The starting design is a nanobody of 114 residues, modelled against a largely helical surface of a VRR-NUC domain-containing protein from Arthrobacter agilis. All structures and binding effects described here come from computation, not measurement.

Target: MTRFPVLTAAEHRLKMCNAWSEQQLQDKVVQLAEELGWMTFHVYDSRRSNPGWPDLVLVHPVCRRLIIWELKSKNGRATPAQLTWLTALRNLGLNVGIKKPEDWASESIQRELAARADSTIEGTPSA

Starting design: QVQLVESGGGLVQAEGSLRLSCLVSGDADLDNIVGWYRQAPGKQREFVARILGESFTNYADSVRGRFTISKDNSKKTLYLQMGSLQPEDTAVYYCRLRSKTVYWGQGTQVTVSS

Here is the predicted structure of the unmutated complex.
């Protein structure tokens, strides 16, 4: 006996997240980051900036972490200028990348933002 | 508009347990940051627990290991399972939802007798 497949909760969540615009994904990421104590910088008007700089910079001063992400909708692609910047920043050893709604649905974004400390930075920094 | 209604508070003996519920209604869902705060008499409202997405949670140090936050997206309900309760846990417990704005419930009283 064959039954039609039923979406799991995870599959349903992915389908819903994949309908998000780039702005909707950014709103979710920024709200969570701020809740967790990250300082956020995001470009609202790129017409006055060098082309291709990633949209979102996150700094956690207590955990001493820096994240730089380009956010895209499901089918969005980084421009050549964005890829140039991301490659240069990655070659410096920085945590950079492209994040999409699937990264929210899988909770990889939440996992990265919720990590309290780098394993190489234990305890509270000295004054 | 968004409304949060807590329930499940009451009087309980030390070392006892309670389960709080928070029903979310209106134009919000549990795909937002949701959590619990509490306020004891004469003190500032303090963080208790929050859920980040579907599986990540944060707890205040004072409740870690004793309290468990969870949610049921289909019922739009947030839960707080409180175990090993102590008199210091006595407070009004508030449900909180953050989207672009912050929403609070009206609170439910939890009283732990020694």
């Amino acid at each position: 006996m064959t039954r039609f497949p039923v979406l799991t909760a995870a599959e349903h969540r992915l389908k819903m997240c994949n309908a998000w615009s780039e702005q909707q994904l950014q709103d979710k990421v920024v709200q969570l980051a701020e809740e967790l104590g990250w300082m956020t910088f995001h470009v609202y008007d790129s017409r006055r900036s060098n082309p291709g700089w990633p949209d979102l910079v996150l700094v956690h001063p207590v955990c001493r972490r820096l994240i730089i992400w380009e956010l895209k909708s499901k089918n969005g692609r980084a421009t050549p200028a964005q890829l140039t910047w991301l490659t240069a920043l990655r070659n410096l050893g920085l945590n950079v990348g492209i994040k999409k709604p699937e990264d929210w649905a899988s909770e990889s974004i939440q996992r990265e933002l919720a990590a309290r400390a780098d394993s190489t930075i234990e305890g509270t920094p000295s004054a | 508009q968004v409304q949060l209604v807590e329930s499940g508070g009451g009087l309980v003996q030390a070392e006892g347990s309670l389960r709080l519920s928070c029903l979310v209604s209106g134009d919000a869902d549990l795909d937002n940051i949701v959590g619990w705060y509490r306020q004891a008499p004469g003190k500032q409202r303090e963080f208790v627990a929050r859920i980040l997405g579907e599986s990540f949670t944060n707890y205040a140090d004072s409740v870690r290991g004793r309290f468990t936050i969870s949610k049921d997206n289909s019922k739009k309900t947030l839960y707080l399972q409180m175990g090993s309760l102590q008199p210091e846990d006595t407070a009004v417990y508030y449900c909180r939802l953050r989207s672009k704005t912050v929403y609070w419930g009206q609170g439910t009283q939890v009283t732990v007798s020694s």

Numbering runs sequentially along each chain and follows no antibody scheme. The binder's R50, R96 and R98 form salt bridges with target E35, and R98 also pairs with E34. Binder I33 rests on target Q31, L32 and E35, L52 on L32 and L36, and F56 on E107, Q110 and R111. Binder D31 and E54 both pair with target R13. Each design is compared with the best so far, called the reference, which is initially this one.

## Design 1

In the presence of I33N/G53L/F56Y/R96K, predicted binding appears greatly diminished, and no reliable pose emerges. I33N puts a polar amide where a hydrocarbon lay against target L32, while G53L adds bulk near target E107 and Q110. Either could outweigh the more conservative mutations beside them.

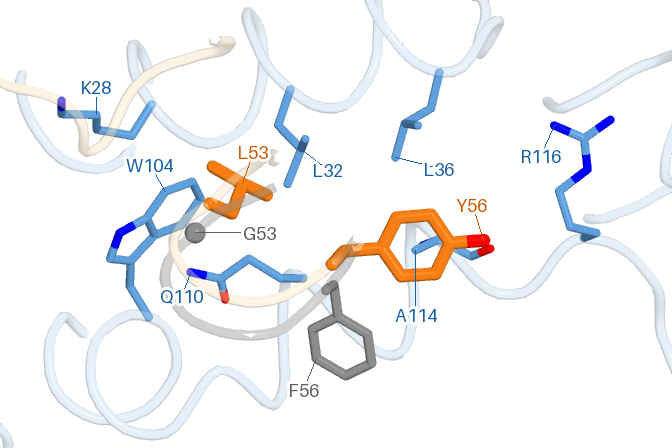
F56Y and G53L laid onto the earlier pose near target L32, W104 and Q110, with old side chains gray, new ones orange and target residues blue. The close-ups each come from a single predicted structure, whose polar contacts are dashed; the text goes by what most predictions agree on, which may be fewer bonds.

## Design 2

When you put D31G/N58Q/R98F/T101G into the binder, predicted affinity falls steeply. Binder D31 paired with target R13, and R98 with E34 and E35. Neither glycine nor phenylalanine can form a salt bridge, which may explain why the model cannot place this binder with confidence.

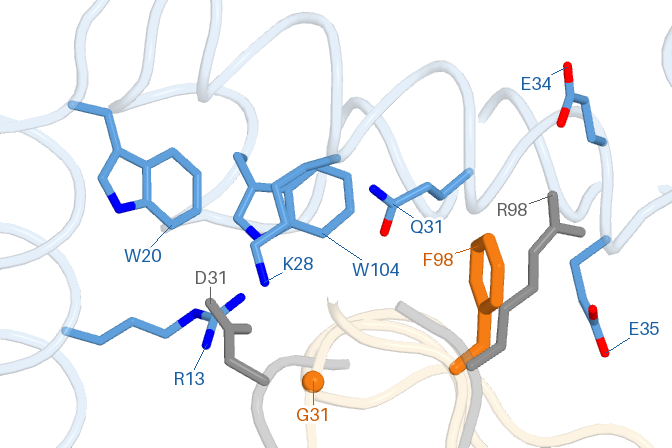
R98F and D31G laid onto the earlier pose, with target R13, K28, E34 and E35.

## Design 3

Engineered into the reference, G53D/E54D/F56W/R96K tightens predicted binding substantially, and this design becomes the reference. In a shifted pose, binder D53 makes a salt bridge with target K28 and a hydrogen bond to W104, neither of which glycine offered. The larger ring of binder W56 keeps target E107 and Q110 and trades R111 for A114. Binder K96 still pairs with target E35, but the shorter D54 gives up R13 and E107.

Elsewhere, binder Y37 gains a hydrogen bond to target E35, R50 settles against L36, and L52 moves from L36 to W104. Binder D31 and S55 lose backbone hydrogen bonds. The new charge pair and broader ring are plausible contributors, though neither is tested alone.

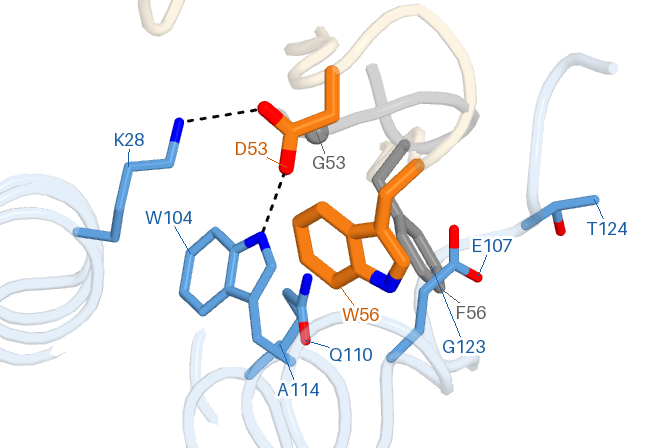
F56W and G53D with target K28, W104, E107, Q110 and A114.

## Design 4

D54G/R98K/S99H is likely, relative to the reference, to be highly detrimental to binding, and it yields no dependable pose. Binder D54 had no stable contact and S99 only grazed target Q31. R98, however, lay along target Q31, E34 and E35 and paired with E35. Lysine keeps the charge but may not replace arginine's broad, flat guanidinium group.

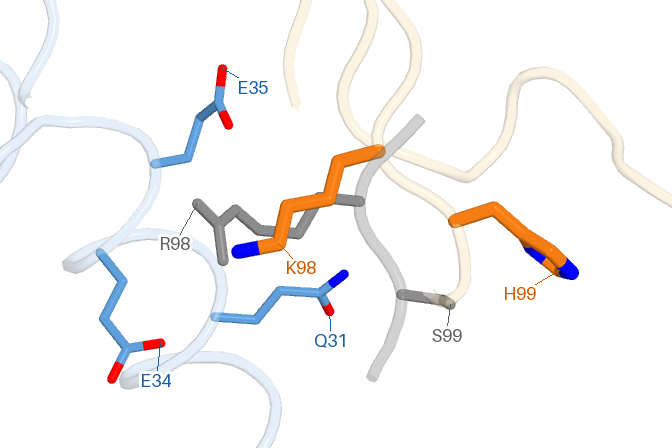
R98K and S99H with target Q31, E34 and E35.

## Design 5

For N32H/R50E/L52I/R98T, the predicted effect on binding is unfavorable. Binder R50 and R98 both paired with target E35, and the mutations reverse one charge and remove the other. The binder adopts a different pose, with E50 and I52 against target R90 and T98 on T120, suggesting that the loops no longer complement the acidic site.

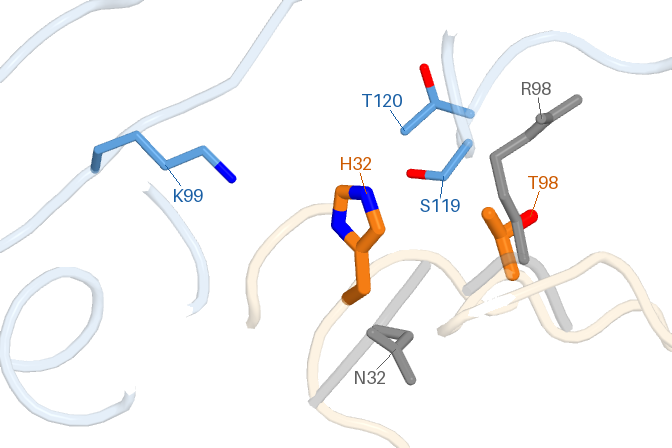
R98T and N32H, with the old binder laid onto the new pose, near target K99, S119 and T120.

## Design 6

With N32K/L52F/D53G/S99L in place, predicted binding drops sharply and the pose becomes uncertain. D53G removes the carboxylate that engaged target K28 and W104, while L52F puts a rigid ring where leucine fitted against W104. Lost pairing and crowding could both contribute. Binder N32 and S99 had only brushed target Q31.

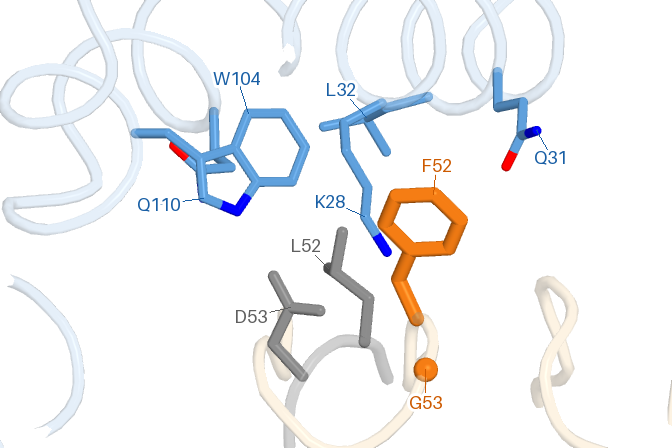
L52F and D53G with target K28, L32 and W104.

## Design 7

In the presence of A28V/W56F/N58G/R98Y, modelled binding appears diminished, and the binder sits differently. Binder Y98 lies on target L36, Q110 and A114, much of it ground that W56 covered, while F56 moves to target G37, H60 and V62. Binder V28 and G58 make no lasting contact. Losing the charge of R98 may loosen the hold on target E35.

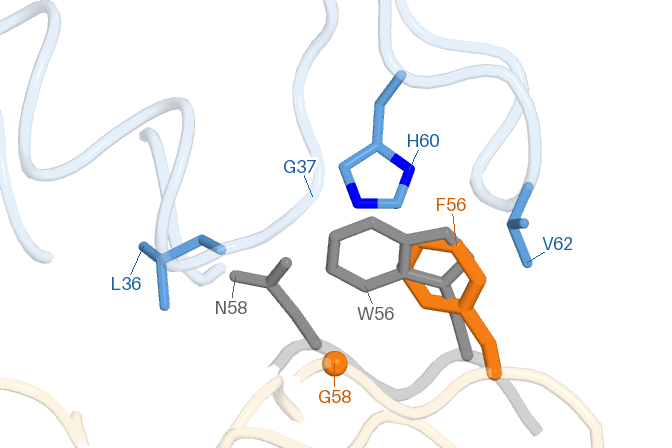
W56F and N58G, with the old binder laid onto the new pose, near target L36, G37, H60 and V62.

## Design 8

When you put N32L/I33V/Y59R/R98Q into the binder, computed affinity falls a long way, leaving no credible pose. Glutamine can hydrogen bond but cannot replace the salt bridge to target E35, and valine offers less surface than isoleucine to target Q31, L32 and E35. Both mutations probably weaken the same patch. Binder N32 and Y59 had little or no contact.

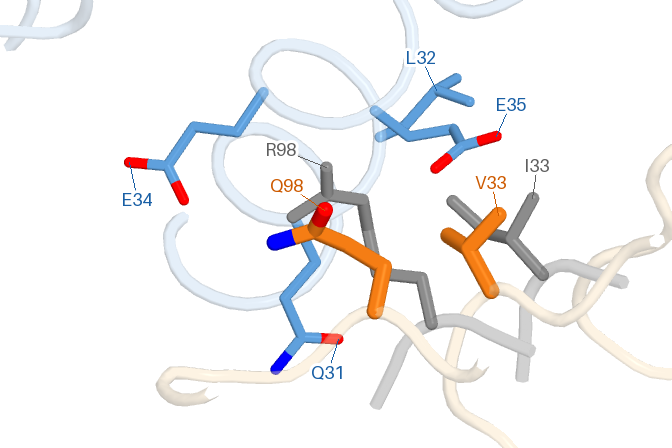
R98Q and I33V with target Q31, L32, E34 and E35.

## Design 9

Engineered into the reference, D31T/N32H/N58K/Y59G greatly loosens predicted binding, and no trustworthy pose is found. These binder residues at most skimmed the target, so the contacts do not explain the loss. Replacing Y59 with glycine might destabilize the strand following CDR2.

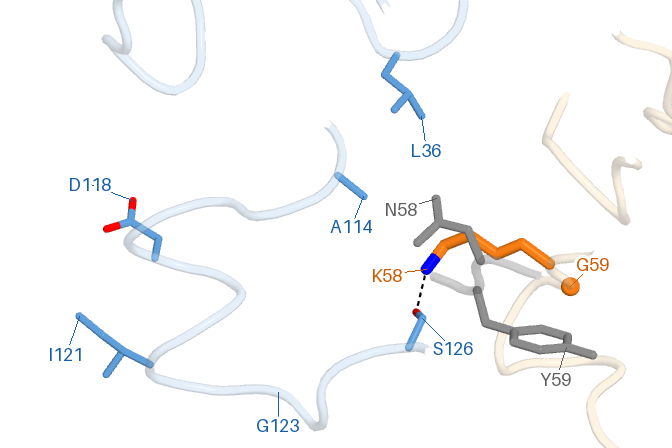
N58K and Y59G with target L36, A114 and D118.

## Design 10

D53S/N58I/S99N is likely to be strongly detrimental to binding relative to the reference, and the model settles on no firm pose. Binder N58 and S99 were marginal, whereas D53 engaged target K28 and W104. Serine is shorter and uncharged, so the missing salt bridge is a reasonable suspect.

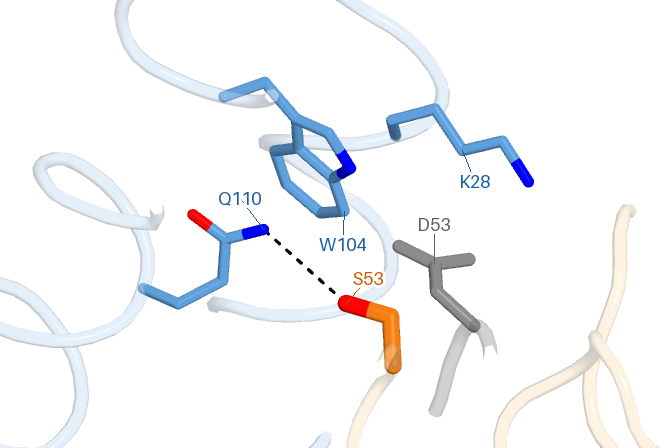
D53S with target K28, W104 and Q110.

## Design 11

For D31N/V34M/V102I, the predicted effect on binding is favorable, and all three mutations enter the reference. Binder D31 barely reached target K28. In a shifted pose, N31 hydrogen bonds to K28 and makes a backbone hydrogen bond with target Q31. A neutral amide may suit this spot because it can both donate and accept. Binder M34 and I102 have no steady target contact, so any contribution from them is probably indirect.

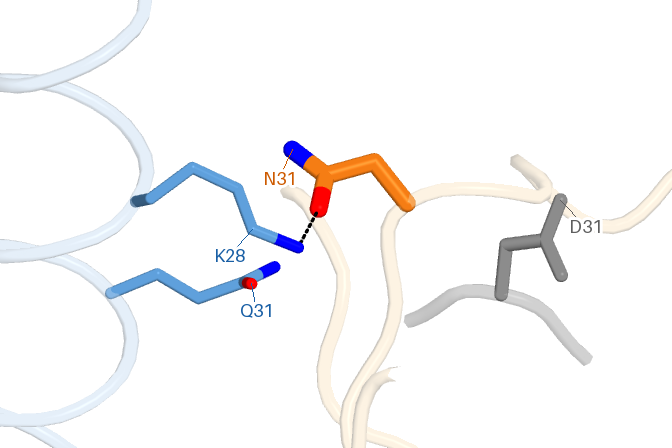
D31N, with the old binder laid onto the new pose, beside target K28 and Q31.

## Design 12

With N31G/W56F/N58D/S99D in place, predicted binding falls markedly. Binder G31 loses the hydrogen bonds to target K28 and Q31, and F56 touches target R111 instead of A114. Binder D58 brings negative charge to a position that lay near target D118, which may be unwelcome. New hydrogen bonds, from binder D99 to target Q31 through the backbone and from S55 to E107, apparently do not compensate.

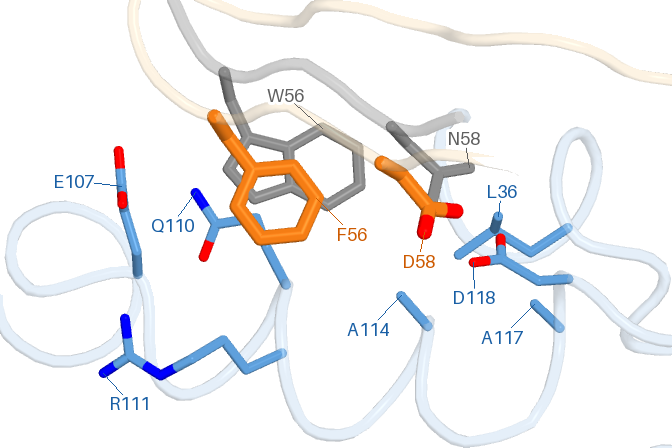
W56F and N58D with target E107, Q110, R111, A114 and D118.

## Design 13

In the presence of N32Y/S55N/T101G, predicted binding appears enhanced, making this the new reference. The mutated residues explain little directly: binder Y32 only grazes target Q31, as asparagine did, and N55 and G101 have no stable contacts. Nearby, binder D54 gains a salt bridge with target R13 and takes over the W104 hydrogen bond from D53, while N31 loses its bond to target K28. A subtle rearrangement of CDR2 may underlie the gain.

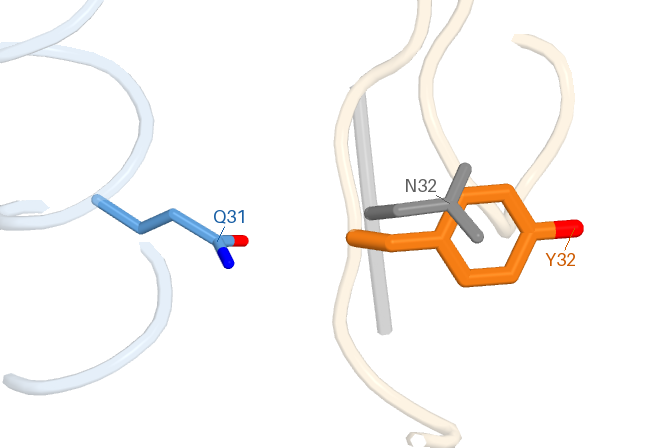
N32Y beside target Q31.

## Design 14

When you put N31H/Y32R/R50K into the binder, expected affinity drops heavily, with no convincing pose. Binder R50 lay across target E35 and L36 and paired with E35, an arrangement lysine may not reproduce. The other mutations change the binder residues facing target Q31 and add positive charge not far from K28, so the cause is unresolved.

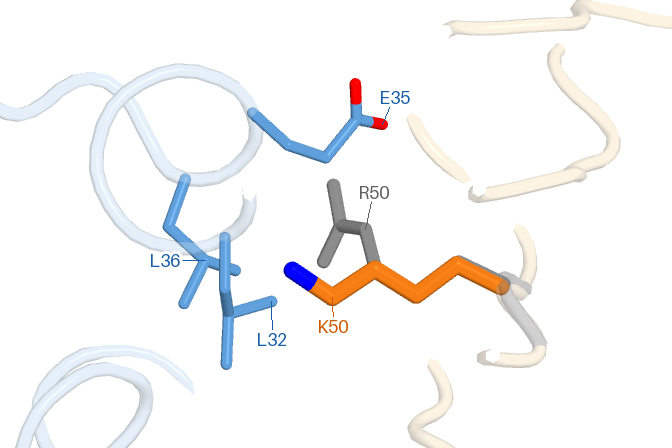
R50K laid onto the earlier pose, with target L32, E35 and L36.

## Design 15

Engineered into the reference, I33Y/W56S/N58L/R98L severely loosens predicted binding and leaves the pose undetermined. Serine cannot cover target E107, Q110 and A114 as tryptophan did, leucine cannot pair with target E35, and tyrosine may be too large for the space isoleucine filled beside target L32.

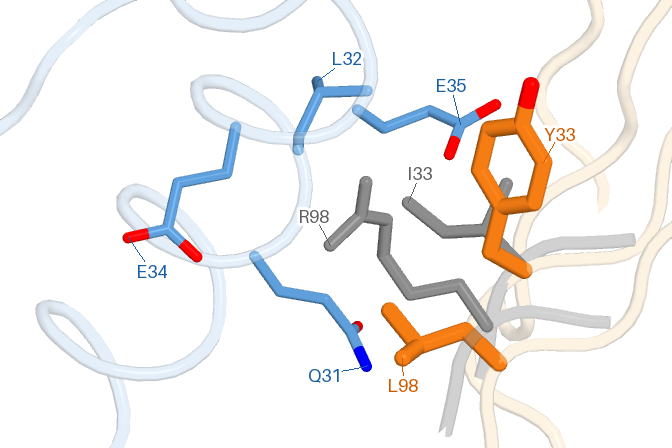
R98L and I33Y laid onto the earlier pose, with target Q31, L32, E34 and E35.

## Design 16

N31E/W56T/K96S/S99E is likely, relative to the reference, to be very damaging to binding, and no reliable pose results. K96S removes a partner of target E35, and W56T strips the ring from target E107, Q110 and A114. The new glutamates sit at positions near target Q31, where they may be repelled by the acidic end of that helix.

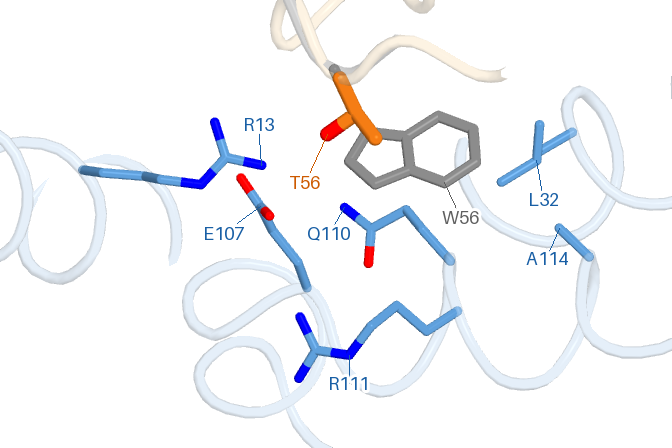
W56T laid onto the earlier pose, with target E107, Q110, R111 and A114.

## What the target asks of a binder

Design 13 is the best overall, with a confidently modelled interface and far better predicted binding than the start. It carries D31N/N32Y/V34M/G53D/E54D/S55N/F56W/R96K/T101G/V102I.

Final design: QVQLVESGGGLVQAEGSLRLSCLVSGDADLNYIMGWYRQAPGKQREFVARILDDNWTNYADSVRGRFTISKDNSKKTLYLQMGSLQPEDTAVYYCKLRSKGIYWGQGTQVTVSS

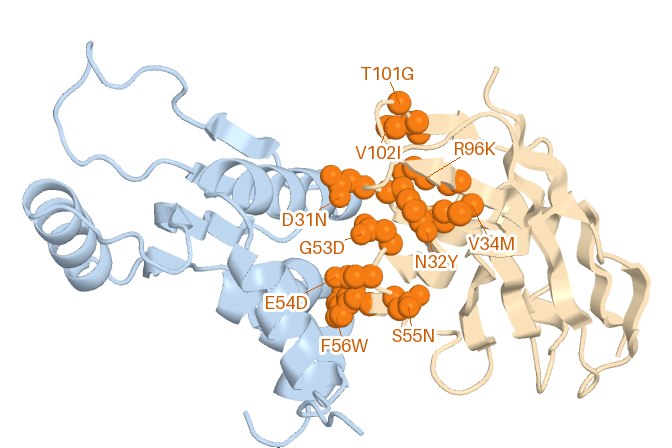
The whole final complex, target in pale blue and binder in pale orange, with side chains that differ from the start as orange spheres.

The predictions favor positive charge around target E35, supplied by binder R50, K96 and R98 and supported by a hydrogen bond from Y37. Beside this cluster they favor aliphatic side chains at binder 33 and 52, against target L32 and W104. Aspartates at binder 53 and 54 complement target K28 and R13, tryptophan at 56 covers target E107, Q110 and A114, and asparagine at 31 sits well by target Q31. Binder D61 remains close to target D118, a possible repulsion that is untested.

The predictions disfavor designs that replace binder R50 or R98, even with lysine, remove the charge at 53 or 96, alter I33, or shrink W56. Designs that mutate the lightly contacting N58 or S99 also fare poorly. Because every mutation arrives with others, these preferences are inferences from combinations, and the separate effect of each remains unknown.